# Fitting a nanobody to a four-helix bundle

The target is a four-helix bundle protein from a Marinimicrobia bacterium: MASFKELEVFKLSVQYVKSIYQITKSYPKEEKYGLISQLRDAAIGIPPCIAESTGRRTANDRKHFIDIALASLYETHSQLIVSEALEYIAKERLNNAEPFIEKLKAKLIAYQNSIKDRPSST

The starting binder is a nanobody of 124 residues: QVQLQESGGGLVQAGGSLRLSCAASGRTSRIRAMGWFRQAPGKEREFVAAIYLRSGYTYDADSVKGRFAISRDNAKNTVYLQMNSLKPEDTAVYYCAASRFNFLSSLVGPYAYWGQGTQVTVSS

Modelled complex:
């Protein structure tokens, strides 16, 4: 638990959740159970997947949780692109968010690539 | 709001098999993950297995790896837990869980929907 809090990728993922909540505040209320909910729910799942990865024993399980986090990040990115196409956010707002998305994606991939098996203790 | 109903529990001899089912109803279109937890008497509820409905990924707890398999039906309203090579330590109440998030594990408890549980008892 404490060790995952120090991971840069975990900290970035929490900041990303905050960004998604801020972005979706301006969406039409008709999207409360649509794009607003979809974006927020997908983003909220990213930090706990990173945390769970740090607690698993095998490299395969640890990497699997990072795959889930990456899939969630791609889902949010695609939905932000849809949001811009629907004119819920300006192109400038999407362009400003994308460098952070690419940074988080790169950090997730790098963290995943660093994963090794733990020695079995039993 | 999502309702979960487990079935398939019972008494089985060690080395035997059971298949648990969990049927989901209500607002299921927003559910991203489903899975199973278990709780033995006097112990904390522990994660068993999950399936991530959009990606199709599955994962199992180390204690059941190779023995249990989670799957889903074509309609994605029902998930199954196939339990093989059962041991007395698998005795527990098994709970179905569902999540709106792409995450379902021991850390998601307050954000999950839960079934009422089904008893599995493995005799030696």
């Amino acid at each position: 638990m404490a060790s995952f809090k120090e991971l840069e990728v975990f900290k970035l993922s929490v900041q990303y959740v905050k960004s998604i909540y801020q972005i979706t505040k301006s969406y039409p209320k008709e999207e409360k159970y649509g794009l607003i909910s979809q974006l927020r729910d997908a983003a909220i799942g990213i930090p706990p997947c990173i945390a769970e990865s740090t607690g698993r024993r095998t490299a395969n399980d640890r990497k699997h949780f990072i795959d889930i986090a990456l899939a969630s990040l791609y889902e949010t990115h695609s939905q932000l692109i849809v949001s811009e196409a629907l004119e819920y956010i300006a192109k400038e707002r999407l362009n400003n968010a994308e460098p952070f998305i690419e940074k988080l994606k790169a950090k997730l991939i790098a963290y995943q690539n660093s994963i090794k098996d733990r020695p079995s203790s039993t | 709001q999502v309702q979960l109903q487990e079935s398939g529990g019972g008494l089985v001899q060690a080395g035997g098999s059971l298949r648990l089912s969990c049927a989901a109803s209500g607002r299921t279109s927003r559910i991203r993950a489903m899975g199973w937890f278990r709780q033995a008497p006097g112990k904390e509820r522990e994660f068993v297995a999950a399936i991530y409905l959009r990606s199709g990924y599955t994962y199992d707890a180390d204690s059941v790896k190779g023995r249990f398999a989670i799957s889903r039906d074509n309609a994605k309203n029902t998930v199954y837990l196939q339990m093989n090579s059962l041991k007395p330590e698998d005795t527990a109440v098994y709970y179905c869980a569902a999540s709106r998030f792409n995450f379902l594990s021991s850390l998601v408890g307050p954000y999950a929907y839960w079934g009422q549980g089904t008893q599995v008892t493995v005799s030696s």

The site is mostly helical. Target residues I44, G45, P48, C49, F65 and I68 offer nonpolar surface, alongside polar S37, Q38, H64 and S72 and acidic D41, E52, D61 and E75. Numbering runs sequentially along each chain, not by an antibody scheme.

All structures and binding changes here are computed from modelled interfaces, not measured. Each step makes replacements in the working design, the best one so far, and is compared with it.

## 1. What does Y57G do in CDR2?

Y57G is predicted to be deleterious. The binder's tyrosine packs against target H64, and glycine leaves no side chain to do so. The variant cannot be placed with confidence, so lost packing is only a likely explanation. Y57 stays.

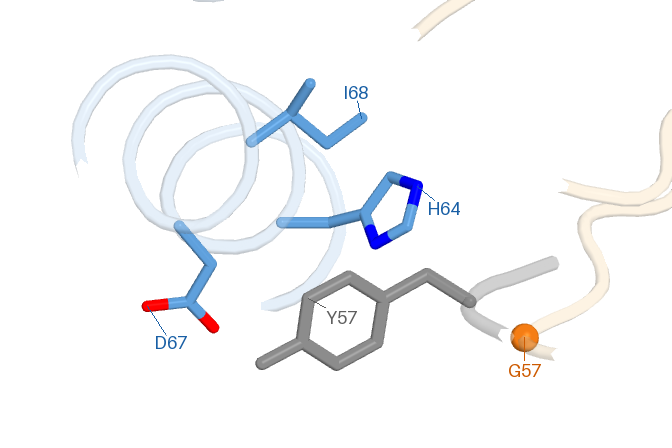
Y57G near target H64, D67 and I68, with the old side chain in gray, the new in orange and target residues in blue. The close-ups each come from a single predicted structure, whose polar contacts are dashed; the text goes by what most predictions agree on, which may be fewer bonds.

## 2. How does Y52M compare with the start?

Y52M gives a large predicted loss and is dropped. In CDR2, the binder's Y52 rests on target I68. Methionine is hydrophobic but flexible, and may be a poor substitute for a flat ring, though no reliable pose emerges to show this.

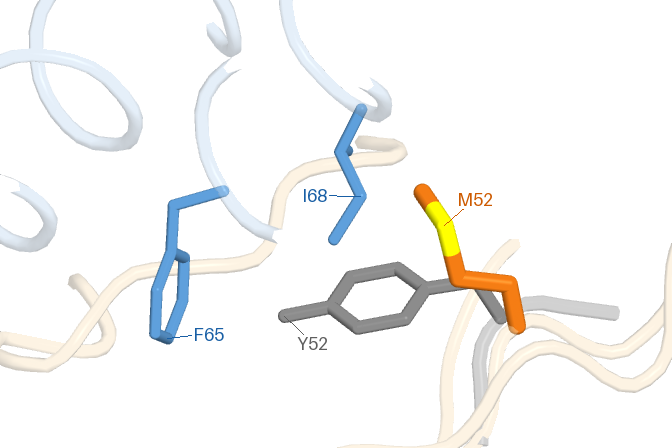
Y52M laid onto the earlier pose, with target F65 and I68.

## 3. What happens with R32M in CDR1?

R32M is expected to reduce affinity. The binder's arginine hydrogen-bonds to target Q38, packs on D41 and A42, and forms salt bridges with D41 and E75. The variant's placement is uncertain, but removing a positive charge beside these acids probably costs it. R32 stays.

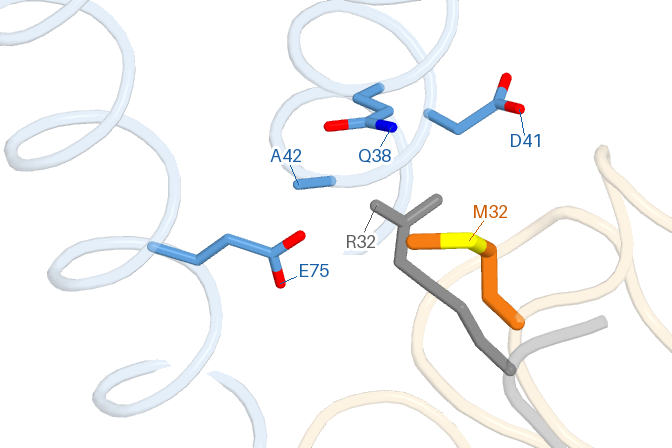
R32M with target Q38, D41, A42 and E75.

## 4. What comes of pairing Y52F/N102D?

Y52F/N102D is predicted to be strongly deleterious. The first replacement removes the hydroxyl from the ring on target I68. The second puts an acid in CDR3, where asparagine hydrogen-bonds to target S72 and E75. Charge repulsion is conceivable, but without a dependable pose or separate tests, neither can be blamed. The starting design stands.

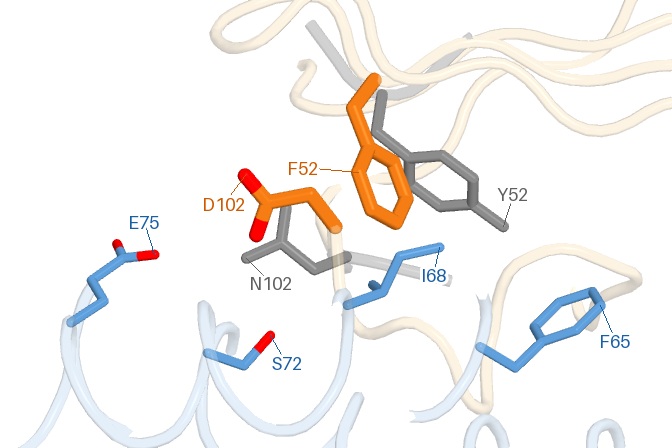
Y52F/N102D laid onto the earlier pose, with target F65, I68, S72 and E75.

## 5. How does Y52F/Y59V/V108T fare?

Y52F/Y59V/V108T brings a large predicted gain and becomes the working design. In CDR2, F52 still packs on target I68 and V59 on target F65, while position 108 in CDR3 makes no steady contact either way. The binder's L104 gains a backbone hydrogen bond to target E52, and its R30 loses one to S37. Less polar side chains may suit the F65/I68 patch, but this step cannot divide the credit.

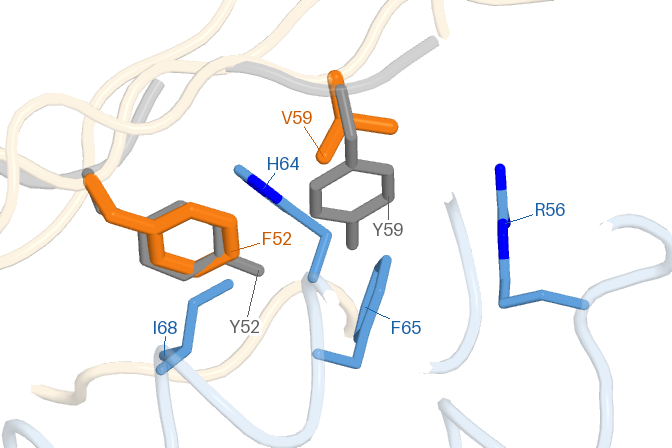
Y52F and Y59V with target R56, H64, F65 and I68.

## 6. What does A33I do in CDR1?

A33I is a predicted loss and is set aside. Neither side chain touches the target steadily, and the neighboring binder residue R32 gains a salt bridge to target D41. The contacts do not explain this result.

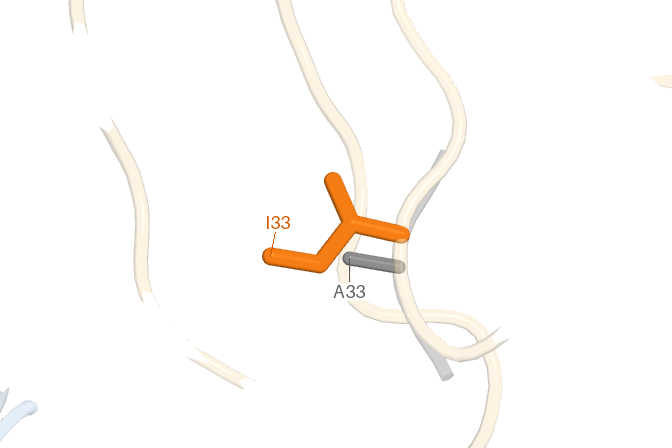
A33I, with no target residue close enough to draw.

## 7. What if V59Y restores the original residue?

V59Y is expected to reduce affinity sharply. Tyrosine still packs on target F65, but the pose shifts: the binder's F103 leaves target G45, and L104 loses its backbone bond to target E52. This isolates part of step 5, and suggests that compact valine lets CDR3 settle against the target. V59 stays.

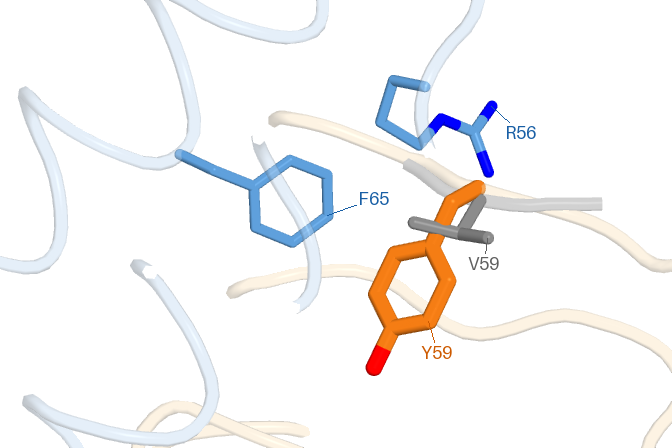
V59Y with target R56 and F65, the old binder laid onto the new pose.

## 8. What is the effect of R30L/Y57H/L104Y?

R30L/Y57H/L104Y produces a large predicted loss and is discarded. Beforehand, the binder's R30 only grazes target Y33 and S37. Its Y57 packs on target H64 and D67 and hydrogen-bonds to D67, while L104 packs on F65 and bonds through its backbone to E52. With changes in every CDR and no trustworthy pose, the cause remains open.

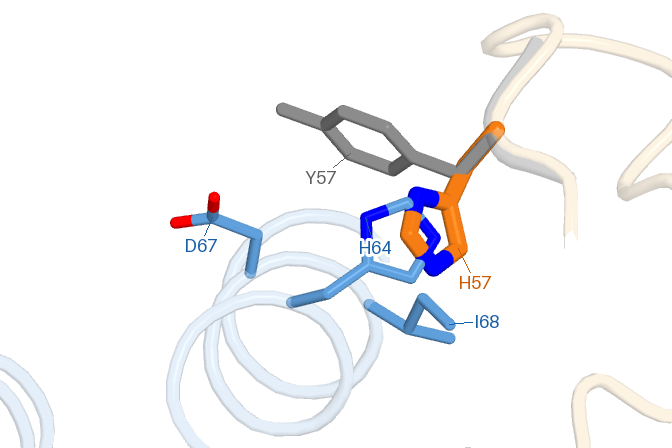
Y57H laid onto the earlier pose, with target H64, D67 and I68.

## 9. What does a hydroxyl change in F103Y?

F103Y is predicted to be beneficial and is carried forward. This CDR3 ring already covers target G45, P48 and E52, and as tyrosine it also reaches C49. Glycine leaves room on a helix surface for a broad ring, which tyrosine may fill more completely. The binder's framework residue D62 also gains a salt bridge to target R57.

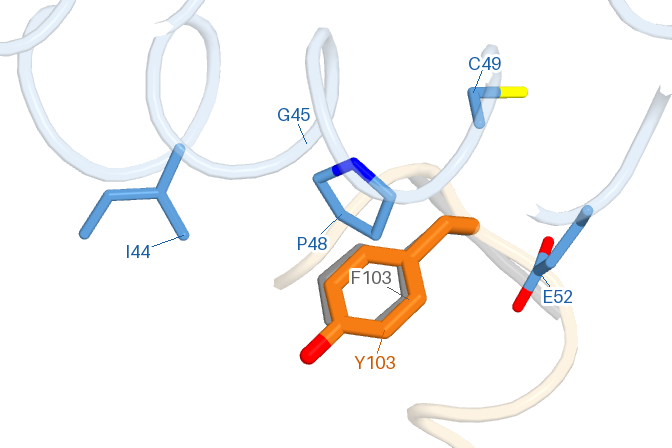
F103Y with target I44, G45, P48, C49 and E52.

## 10. How does N102D/Y111N play out in CDR3?

N102D/Y111N is expected to enhance affinity, and both replacements are kept. Binder position 102 trades a hydrogen bond to target S72 for packing on I68, while position 111 has no steady contact before or after.

Elsewhere, the binder's R54 picks up the bond to target S72, R30 packs on Q38, and F52 reaches F65. In exchange, binder R32, Y57 and D62 lose contacts with target Q38, I68 and R57, respectively. Neither replacement can claim the gain alone, but N102D, part of the predicted loss in step 4, is tolerated in this setting.

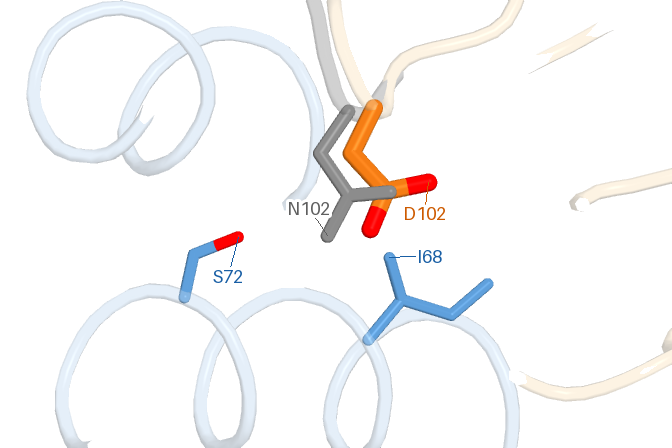
N102D with target I68 and S72.

## 11. What follows from Y103S?

Y103S is predicted to be highly deleterious. Of target G45, P48, C49 and E52, serine touches only P48, and the binder's R30 loses a hydrogen bond to target S37. A hydroxyl without the ring apparently cannot cover this surface. Y103 stays.

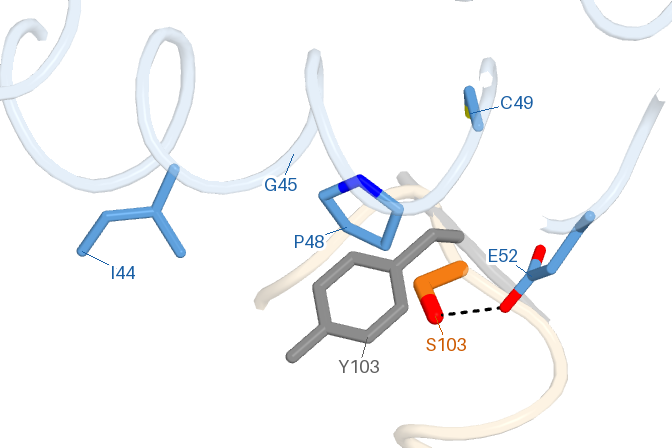
Y103S with target I44, G45, P48, C49 and E52.

## 12. What does R54Y do in CDR2?

R54Y causes a large predicted loss and is not kept. The binder's arginine hydrogen-bonds to target S72 and forms a salt bridge with E75, whereas tyrosine merely packs on E75. Binder R32 and Y57 add packing, but R30, F52 and Y57 each give up a contact. The missing charge pair is a likely cause.

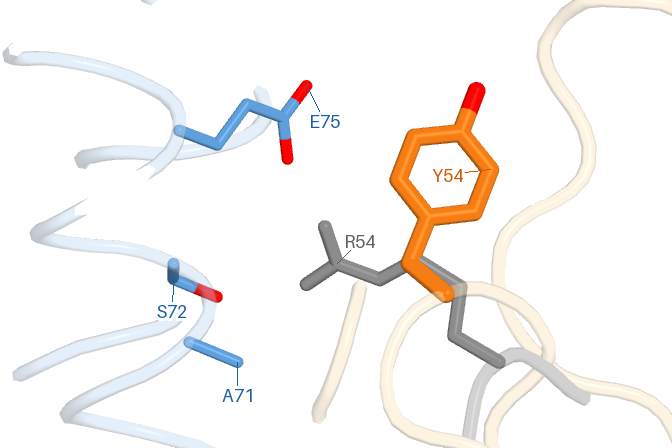
R54Y with target A71, S72 and E75.

## 13. Where does F101H/Y103M lead?

F101H/Y103M is expected to reduce affinity substantially, so the working design is unchanged. In CDR3, F101 packs on target D41 and I44, next to the stretch covered by Y103. A more polar ring and a flexible chain may cover this helix less well, but the pose is uncertain and their effects cannot be separated.

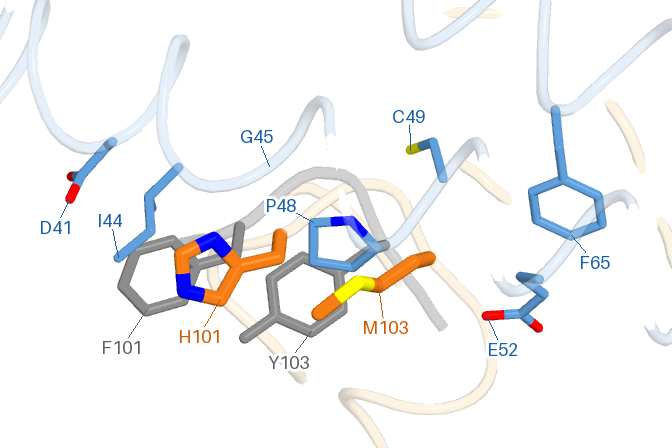
F101H/Y103M with target D41, I44, G45, P48, C49, E52 and F65.

## 14. How does R54I compare with arginine?

R54I is another large predicted loss. Isoleucine makes no steady target contact, giving up both S72 and E75. Binder R32 and Y57 gain some packing, while F52, Y57 and Y103 lose some. Together with step 12, this suggests the position needs a long, positively charged hydrogen-bond donor. R54 stays.

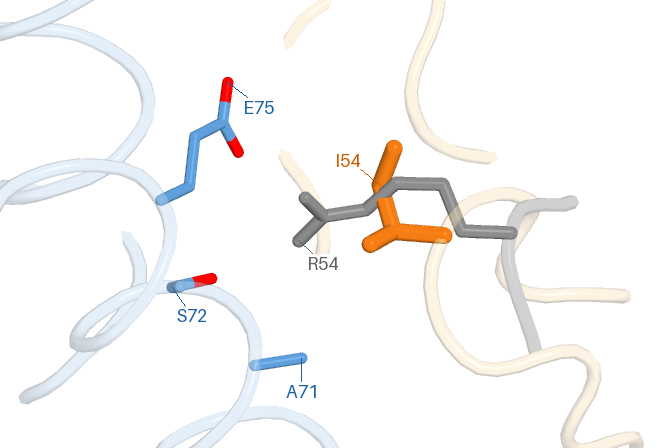
R54I with target A71, S72 and E75.

## 15. What happens with F52N?

F52N is predicted to be strongly deleterious. The binder's phenylalanine spans target F65 and I68, but asparagine reaches only I68, and a new hydrogen bond from binder D102 to target S72 does not make up the difference. As in step 2, the patch seems to prefer an aromatic ring. F52 stays.

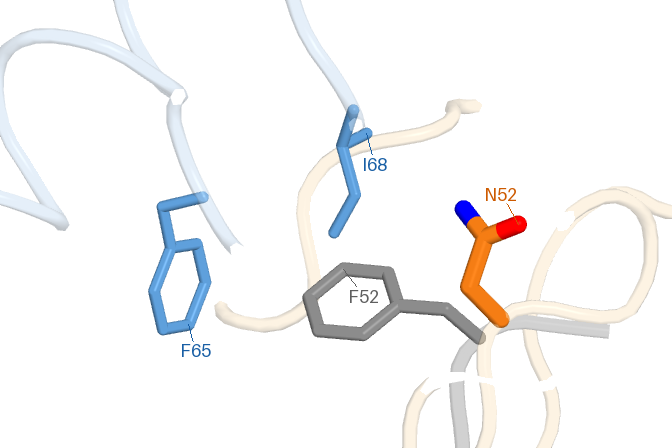
F52N with target F65 and I68.

## 16. What does the added bulk of D102Y do?

D102Y leads to a large predicted loss. Tyrosine keeps the packing on target I68, adds A42 and S72, and hydrogen-bonds to E75. However, the binder's R54 loses its bond to target S72, and R30 loses S37 and Q38. The ring may gain its contacts by displacing more useful ones, so D102 stays.

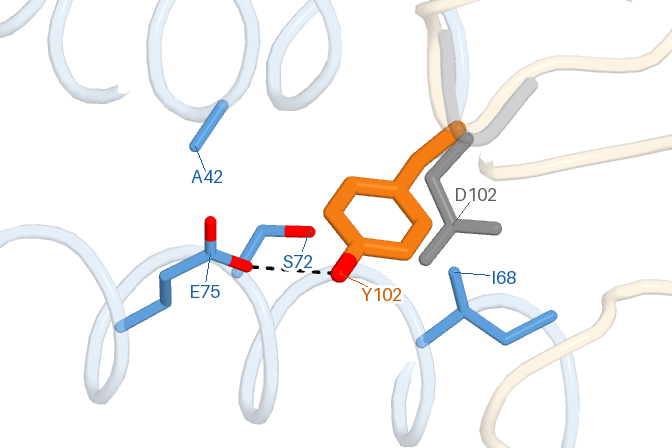
D102Y with target A42, I68, S72 and E75.

## 17. What results from F52Y/Y103A?

F52Y/Y103A is expected to reduce affinity greatly and is dropped. It returns a hydroxyl to the ring on target F65 and I68, and removes the ring over target G45, P48, C49 and E52. No convincing pose is found. Step 11 makes alanine the likelier culprit, though this pair does not isolate it.

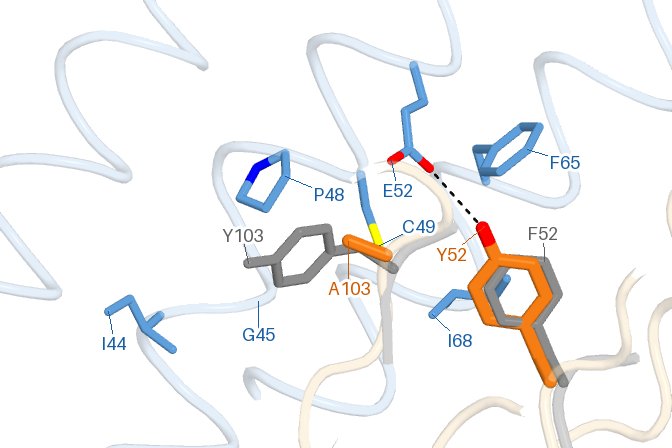
F52Y/Y103A with target I44, G45, P48, C49, E52, F65 and I68.

## 18. What does A33I do in the current background?

This time A33I is predicted to be beneficial, and it is kept. Binder position 33 still makes no steady target contact, so the interface offers no direct explanation. Since step 6, the working design has acquired F103Y/N102D/Y111N, which may alter how isoleucine fits within the nanobody.

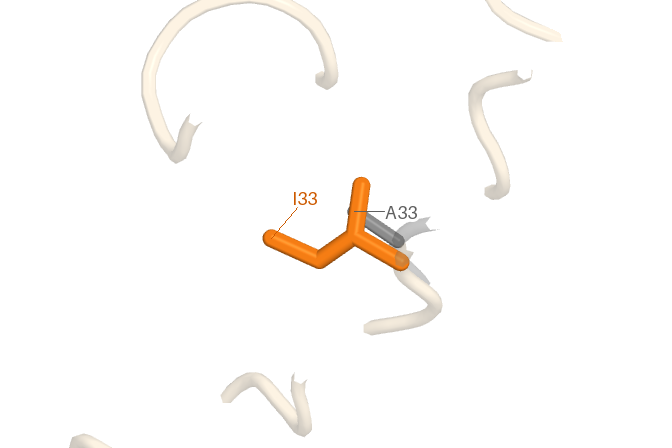
A33I, with no target residue near enough to be shown.

## What this target wants from a binder

The best design carries A33I/Y52F/Y59V/N102D/F103Y/V108T/Y111N, with a confidently modelled interface and a large predicted gain over the start: QVQLQESGGGLVQAGGSLRLSCAASGRTSRIRIMGWFRQAPGKEREFVAAIFLRSGYTVDADSVKGRFAISRDNAKNTVYLQMNSLKPEDTAVYYCAASRFDYLSSLTGPNAYWGQGTQVTVSS

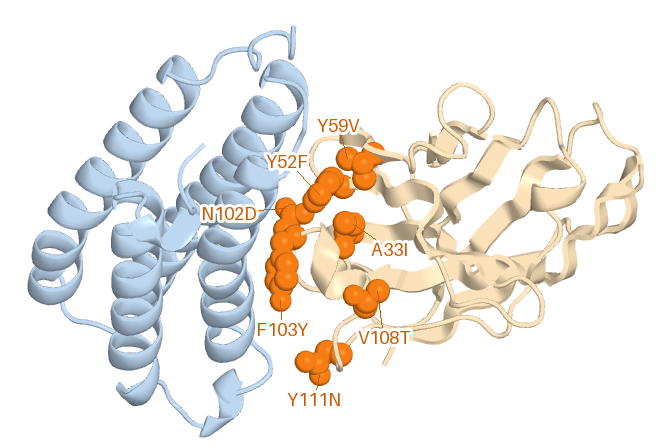
The final complex, with the target in pale blue, the binder in pale orange and side chains that differ from the start as orange spheres.

The predictions favor aromatic rings on the target's nonpolar surfaces: tyrosine at binder position 103 over target G45, P48 and C49, and phenylalanine at 52 across target F65 and I68. Compact valine suits binder position 59, and a small residue suits 102. Binder Y57 lies along target D61, H64 and F65, and F101 covers I44, though 101 is never varied alone.

Around these rings, the predictions favor arginine facing the target's acids, especially binder R32 and R54 against target E75. Binder R30 and R100 pair with target D41, and L104 and S105 hydrogen-bond to target E52, although these contacts are not tested individually.

The changes to avoid, by these predictions, are removing the rings at binder positions 52, 57 and 103, removing the charges at 32 and 54, and placing bulky tyrosine at 59 or 102. Positions without steady target contact, such as 33, are best judged afresh in each background.